# Side-chain swaps in a minibinder against a CbrC family protein

The target is a CbrC family protein. Its binding site consists almost entirely of loops, which present aromatic, small and charged side chains to an 83-residue minibinder. All structures and outcomes here reflect a computational view of the interface, not laboratory measurement.

Target sequence: MKDPVTTAELPSFPYHPDPMATGSVVAGDTECLCCGQRRGYVYVGPVYAAADVRAELCPWCIADGCAAERFEAQFTEVTGEAPTSVIRTVEQRTPGFSGWQQERWLTHCGDAAAYLGRVGTEELARYPEAAQNLRATLGETFFASLDADGQPTAYLFRCRVCAGHLAYADFT

Starting binder sequence: GEYKYSERFFMFVSKEQAERARKRFEEFVEEEKKLDPNFKALISIEDKGDKVKVGILYKFNDLEEGLKIFERLIKELLEAANQ

Co-folded model of the target and the binder:
């Protein structure tokens, strides 16, 4: 059986560089509600919209801003300080990510950070500064329970200016 | 943008109650627009396994107004729960 994802290349997202790896974009033959095309990929993260729009948008219509404009939508919320143009790009032209509580798109060094995906204790060993900050905030027992595929989990970001790593924990 | 602040509120409900929860947020938005025709809010629905995460993202320019919007939202949700 032929995998349709091998015939297309996704748009670039500076603030969400690998949306397939994070699970926000998946392979699928869904007709995009925005452009009407079936390009082999669909965004399955949150959609905050005036209309009832769910996981029926392709990443191309997110990248070019058409989905946000047509449905008065945004896919995430920047919770820190950043220039207005950065905030618009992240909120309206970047795939969001699915969280348990309200998703927080982190900022650092005057820019939004790039979202890298869910991490648990095992993955955080590769990011000692983020791990140290999470241990300090959460305590060792809660930190040890972090699971990339469960709850509690953490969301990993990389500062686009200094290349430092940031993370915060989430659960229901 | 025209709005300085935003806030989000989420409920996790059963699949059977998800459409009703969304309609409650839609009704809230309609009532808020009677107070302020420029009121801006967005609604989200997202499957989360056996539950559905239903949310509202609303925008405002003044922190005190934001608190009053939140108070009215919670009052509406509590009244709906008692019906």

The binder meets the site with three strands, a loop and its first helix. Each candidate is made from, and compared with, the parent sequence, meaning the best design so far.

## The strands and the neighboring helix

Given Phe10Thr + Ser44Lys, the first candidate is expected to fall far short of the parent sequence in binding. On binder strand 1, Phe10 rests against target Tyr48 and Gln102, whereas threonine only grazes Gln102. Lys44 on strand 2 adds a hydrogen bond to target Tyr48 and a salt bridge to Glu103, but binder Arg8 stops packing against Tyr48. The new polar contacts may not repay the lost packing.

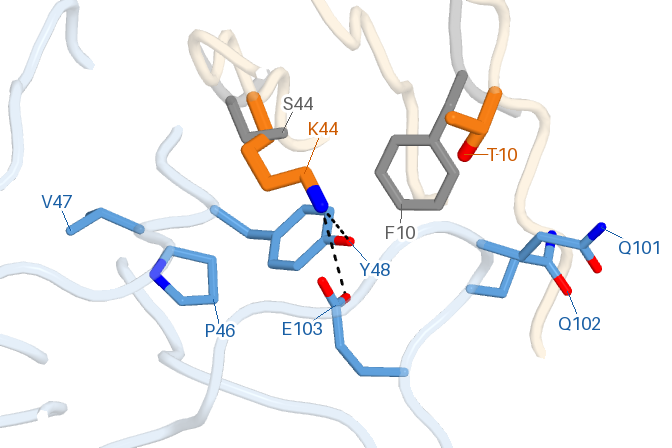
Phe10Thr + Ser44Lys near target Tyr48, Gln102 and Glu103, with old side chains gray, new ones orange and target residues blue. In every panel, a dashed line is a polar contact in that particular model; the text counts only contacts that most of the models share.

Ser6His + Leu42Ile is evaluated next, and the result is predicted to be a much looser binder. In the parent sequence, Ser6 on strand 1 hydrogen-bonds to target Glu77, and Leu42 on strand 2 lies against target Tyr48, Ala49 and Gln74. The candidate cannot be placed reliably, so contacts do not explain the loss.

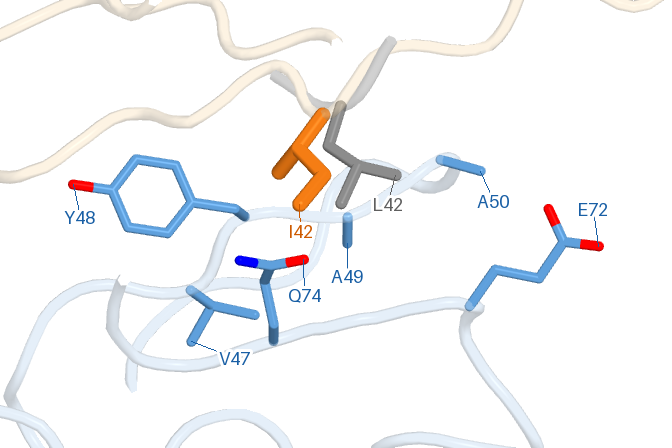
Leu42Ile, overlaid on the parent's pose, near target Tyr48, Ala49 and Gln74.

For Glu19Trp + Ile45Glu + Lys59Tyr, predicted affinity falls steeply. Trp19 on the binder helix finds no stable partner, while Tyr59 on strand 3 keeps lysine's hydrogen bond to target Gln74. On strand 2, Ile45 leans on target Arg54; glutamate adds a salt bridge there but also approaches target Asp52, where repulsion may offset the gain.

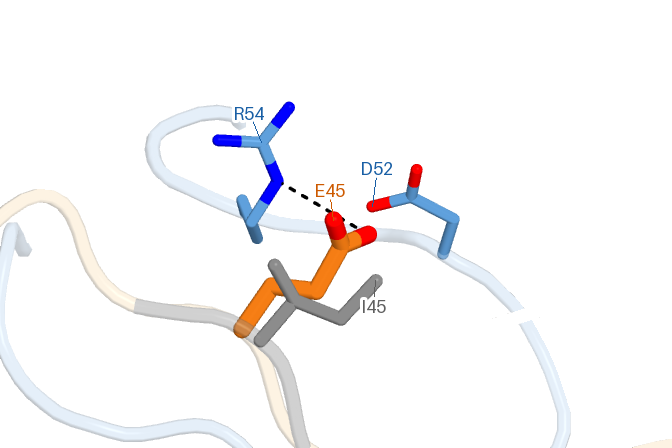
Ile45Glu beside target Asp52 and Arg54.

With Ile45Asp + Lys48Tyr, the candidate is expected to bind less well than the parent sequence. Binder Asp45 again puts negative charge near target Asp52, now without a salt bridge. In the binder loop, Tyr48 retains lysine's contacts with target Gly99 and Trp100 but loses the hydrogen bond to Ser98. Either swap could be responsible.

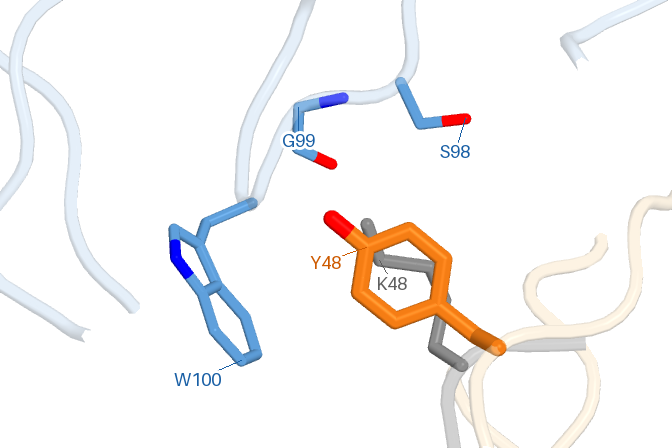
Lys48Tyr beside target Ser98, Gly99 and Trp100.

The next candidate, Arg8His + Leu57Thr, is modelled as a far looser binder. Arg8 on binder strand 1 stretches across target Tyr48, Glu77 and Gln102 and pairs with Glu103, while Leu57 on strand 3 touches target Tyr48 and Gln74. Shorter side chains plausibly lack this reach, although no dependable pose emerges to show it.

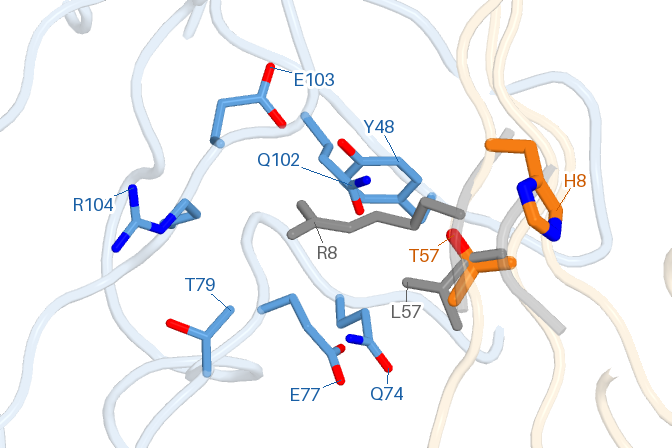
Arg8His + Leu57Thr, overlaid on the parent's pose, near target Tyr48, Gln74, Glu77 and Glu103.

For Phe10Met + Lys53Tyr, computed affinity drops sharply. Binder Met10 keeps contact with target Gln102 but not Tyr48. On strand 3, Lys53 bonds to the target backbone at Gly99 and Gln101 and forms a salt bridge with Glu103; tyrosine trades these for packing and a hydrogen bond to the Trp100 backbone. Losing either the phenyl ring or the positive charge could be costly.

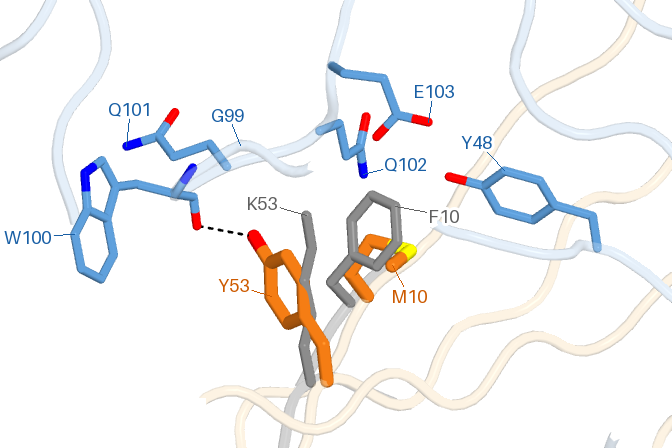
Phe10Met + Lys53Tyr near target Tyr48 and the loop from Gly99 to Glu103.

Given Arg22Leu + Ser44Ala + Ile45Val, binding is expected to roughly equal that of the parent sequence, which is retained. Leu22 on the binder helix only brushes target Asp52, where arginine packs. Binder Ala44 and Val45 preserve the contacts with target Tyr48 and Arg54, respectively, suggesting that small nonpolar side chains suffice there.

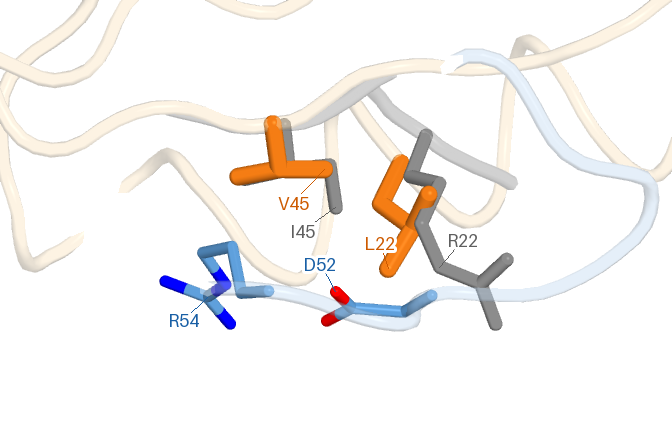
Arg22Leu + Ile45Val near target Asp52 and Arg54.

Arg8Lys + Lys40Ala + Lys59Leu yields what is predicted to be a much looser binder, with no trustworthy placement. The swaps remove the groups through which binder Lys40, on strand 2, pairs with target Glu72 and binder Lys59 bonds to target Gln74. Lys8 keeps a positive charge but lacks arginine's broad hydrogen-bonding head. These effects cannot be separated.

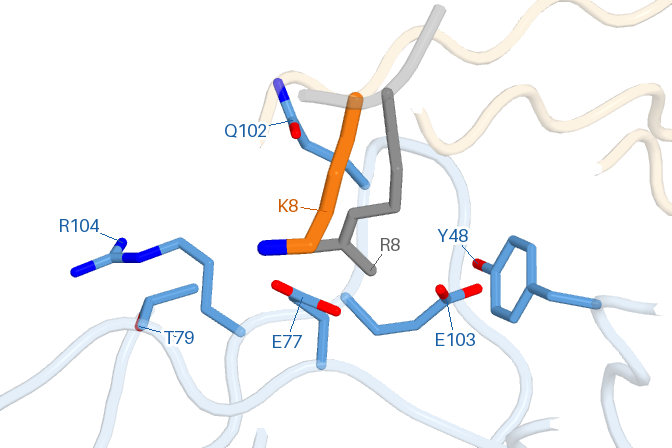
Arg8Lys, overlaid on the parent's pose, near target Tyr48, Glu77 and Glu103.

## Strand 1 and the target loop around Trp100

For Phe12Tyr + Ser44Ala, predicted affinity rises, and this candidate becomes the parent sequence. Binder Phe12 rests on target Trp100; tyrosine instead hydrogen-bonds to that residue's backbone and touches Thr172. Binder Ala44, like serine, sits against target Tyr48. Since Ser44Ala also appears in a neutral candidate, the added hydroxyl is a plausible contributor, though it is not isolated.

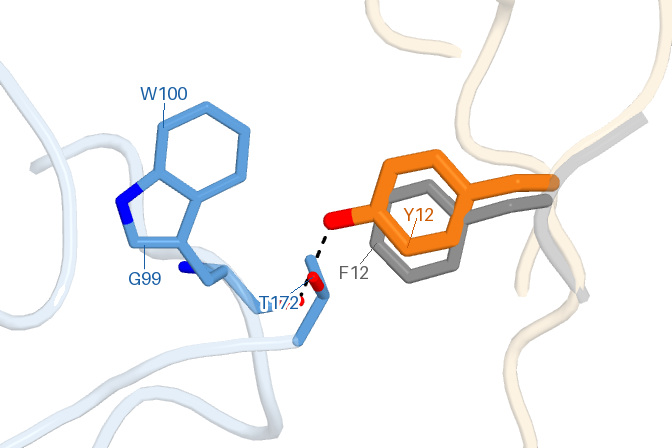
Phe12Tyr beside target Gly99, Trp100 and Thr172.

Given Ser6His + Glu7Thr, the candidate is expected to fall short of the new parent sequence. Binder His6 keeps the hydrogen bond to target Glu77 and adds packing, while Thr7 gives up only a glancing contact with target Gln102. Binder Phe10 and Leu57 both leave target Tyr48, so the bulkier histidine may shift how the sheet sits.

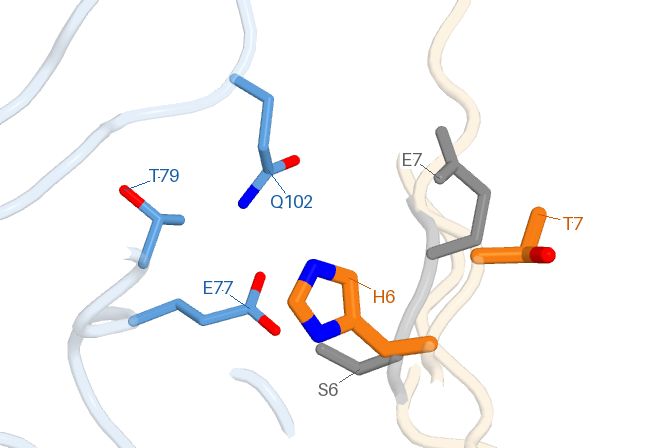
Ser6His + Glu7Thr near target Glu77, Thr79 and Gln102.

Next comes Arg8Tyr + Leu42Tyr, modelled as a looser binder. Binder Tyr8 still lies against target Tyr48 and Gln102 but forfeits arginine's hydrogen bonds and its salt bridges to Glu77 and Glu103. Binder Tyr42 loses leucine's contact with target Gln74. A neutral ring seems a poor substitute for a cation between acidic residues.

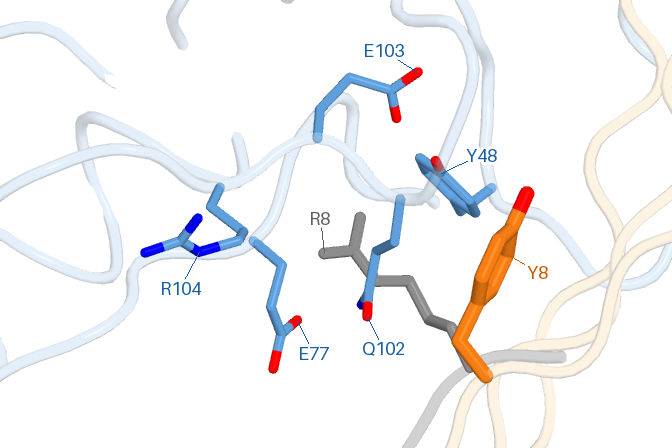
Arg8Tyr among target Tyr48, Glu77, Gln102 and Glu103.

For Tyr12Phe + Ile43Met + Glu46Asp, computed affinity rises, and all three swaps are carried forward. Binder Phe12 exchanges the hydrogen bond to target Trp100 for packing. On strand 2, Met43 keeps the backbone pairing with target Ala49, and the shorter Asp46 leaves target Pro46 but still bonds to Ser98 and remains near Glu103. Binder Arg8 and Phe9 gain hydrogen bonds to target Gln102, hinting at better seating, but the cause is unclear.

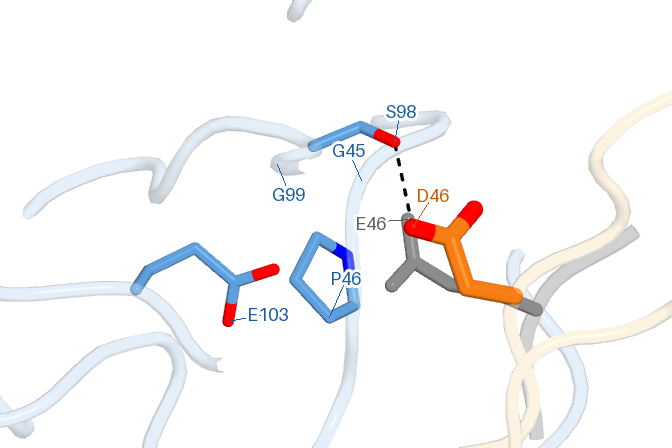
Glu46Asp near target Pro46, Ser98 and Glu103.

Given Phe12Tyr + Glu26Leu, the candidate is expected to surpass the parent sequence in binding, and it takes its place. Binder Tyr12 restores the hydrogen bond to the target Trp100 backbone. On the helix, Glu26 scarcely reaches the target loop from Ala50 to Asp52, whereas leucine settles against Ala51 and Asp52. Replacing an acid with a nonpolar group beside that aspartate may also help.

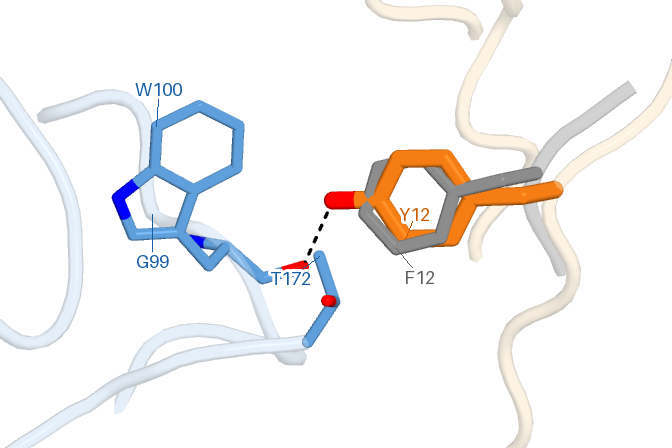
Phe12Tyr in the later background, beside target Trp100 and Thr172.

## Strands 2 and 3 near target Gln74

Leu42Met + Lys59Tyr gives a binder predicted to be about as tight as the parent sequence, and the swaps are not kept. Flexible binder Met42 covers target Tyr48, Ala49 and Gln74 much as leucine does. Binder Tyr59 loses a salt bridge to target Glu91 but keeps the Gln74 hydrogen bond and adds packing, possibly an even exchange.

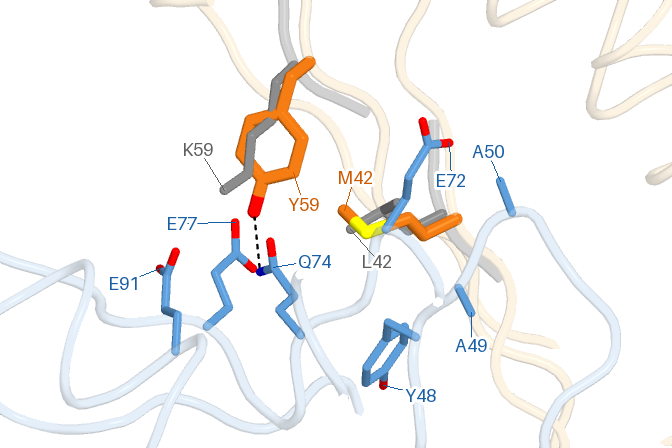
Leu42Met + Lys59Tyr near target Tyr48, Gln74 and Glu91.

For Arg22Leu + Leu42Val + Leu57Asn, modelled affinity stays about level, leaving the parent sequence unchanged. Binder Leu22 gives up a salt bridge to target Asp52 but avoids the like charge of Arg54. Binder Val42 still reaches target Tyr48, Ala49 and Gln74, while Asn57 replaces leucine's packing with a hydrogen bond to target Glu77. Gains and losses appear to balance.

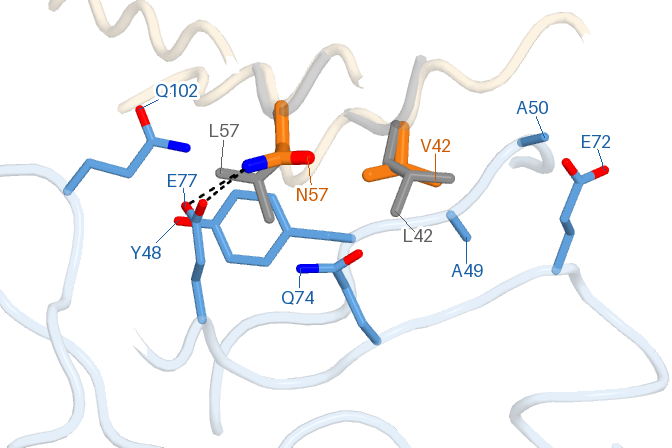
Leu42Val + Leu57Asn near target Tyr48, Gln74 and Glu77.

## The whole interface

The best design carries Phe12Tyr + Glu26Leu + Ile43Met + Ser44Ala + Glu46Asp. It is predicted to bind far better than the starting binder, with a confidently modelled interface.

Final binder sequence: GEYKYSERFFMYVSKEQAERARKRFLEFVEEEKKLDPNFKALMAIDDKGDKVKVGILYKFNDLEEGLKIFERLIKELLEAANQ

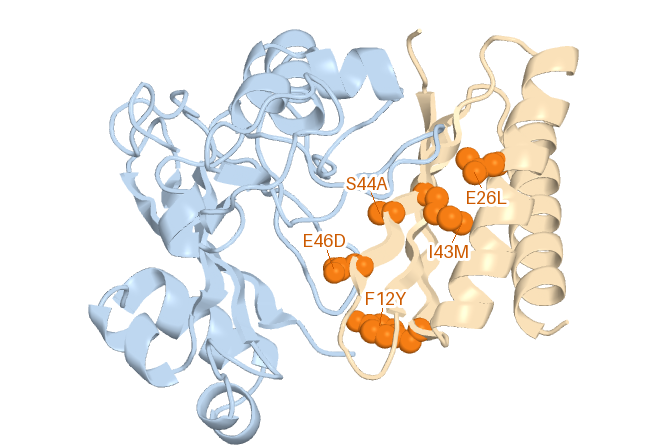
The final complex, with the target pale blue, the binder pale orange and side chains that differ from the start as orange spheres.

The predictions favor positive charges facing the target's acids: binder Arg8 by target Glu77, Lys53 by target Glu103, and Lys33 and Lys40 by target Glu72. They also favor hydrogen bonds to the target backbone from Gly99 to Glu103, supplied by binder Arg8, Tyr12, Lys48 and Lys53, with binder Asp46 engaging the neighboring target Ser98.

For packing, the favored binder keeps aromatic Phe10, places a small residue at 44 and a medium nonpolar one at 42 against target Tyr48, and sets Leu26 against target Ala51. Binder position 43 contributes through its backbone, while 22, 57 and 59 tolerate some variety.

The predictions disfavor candidates that replace binder Arg8, Phe10 or Lys53, or that introduce an acid at 45, lysine at 44 or histidine at 6. Because every candidate combines swaps, these preferences for single positions remain inferences.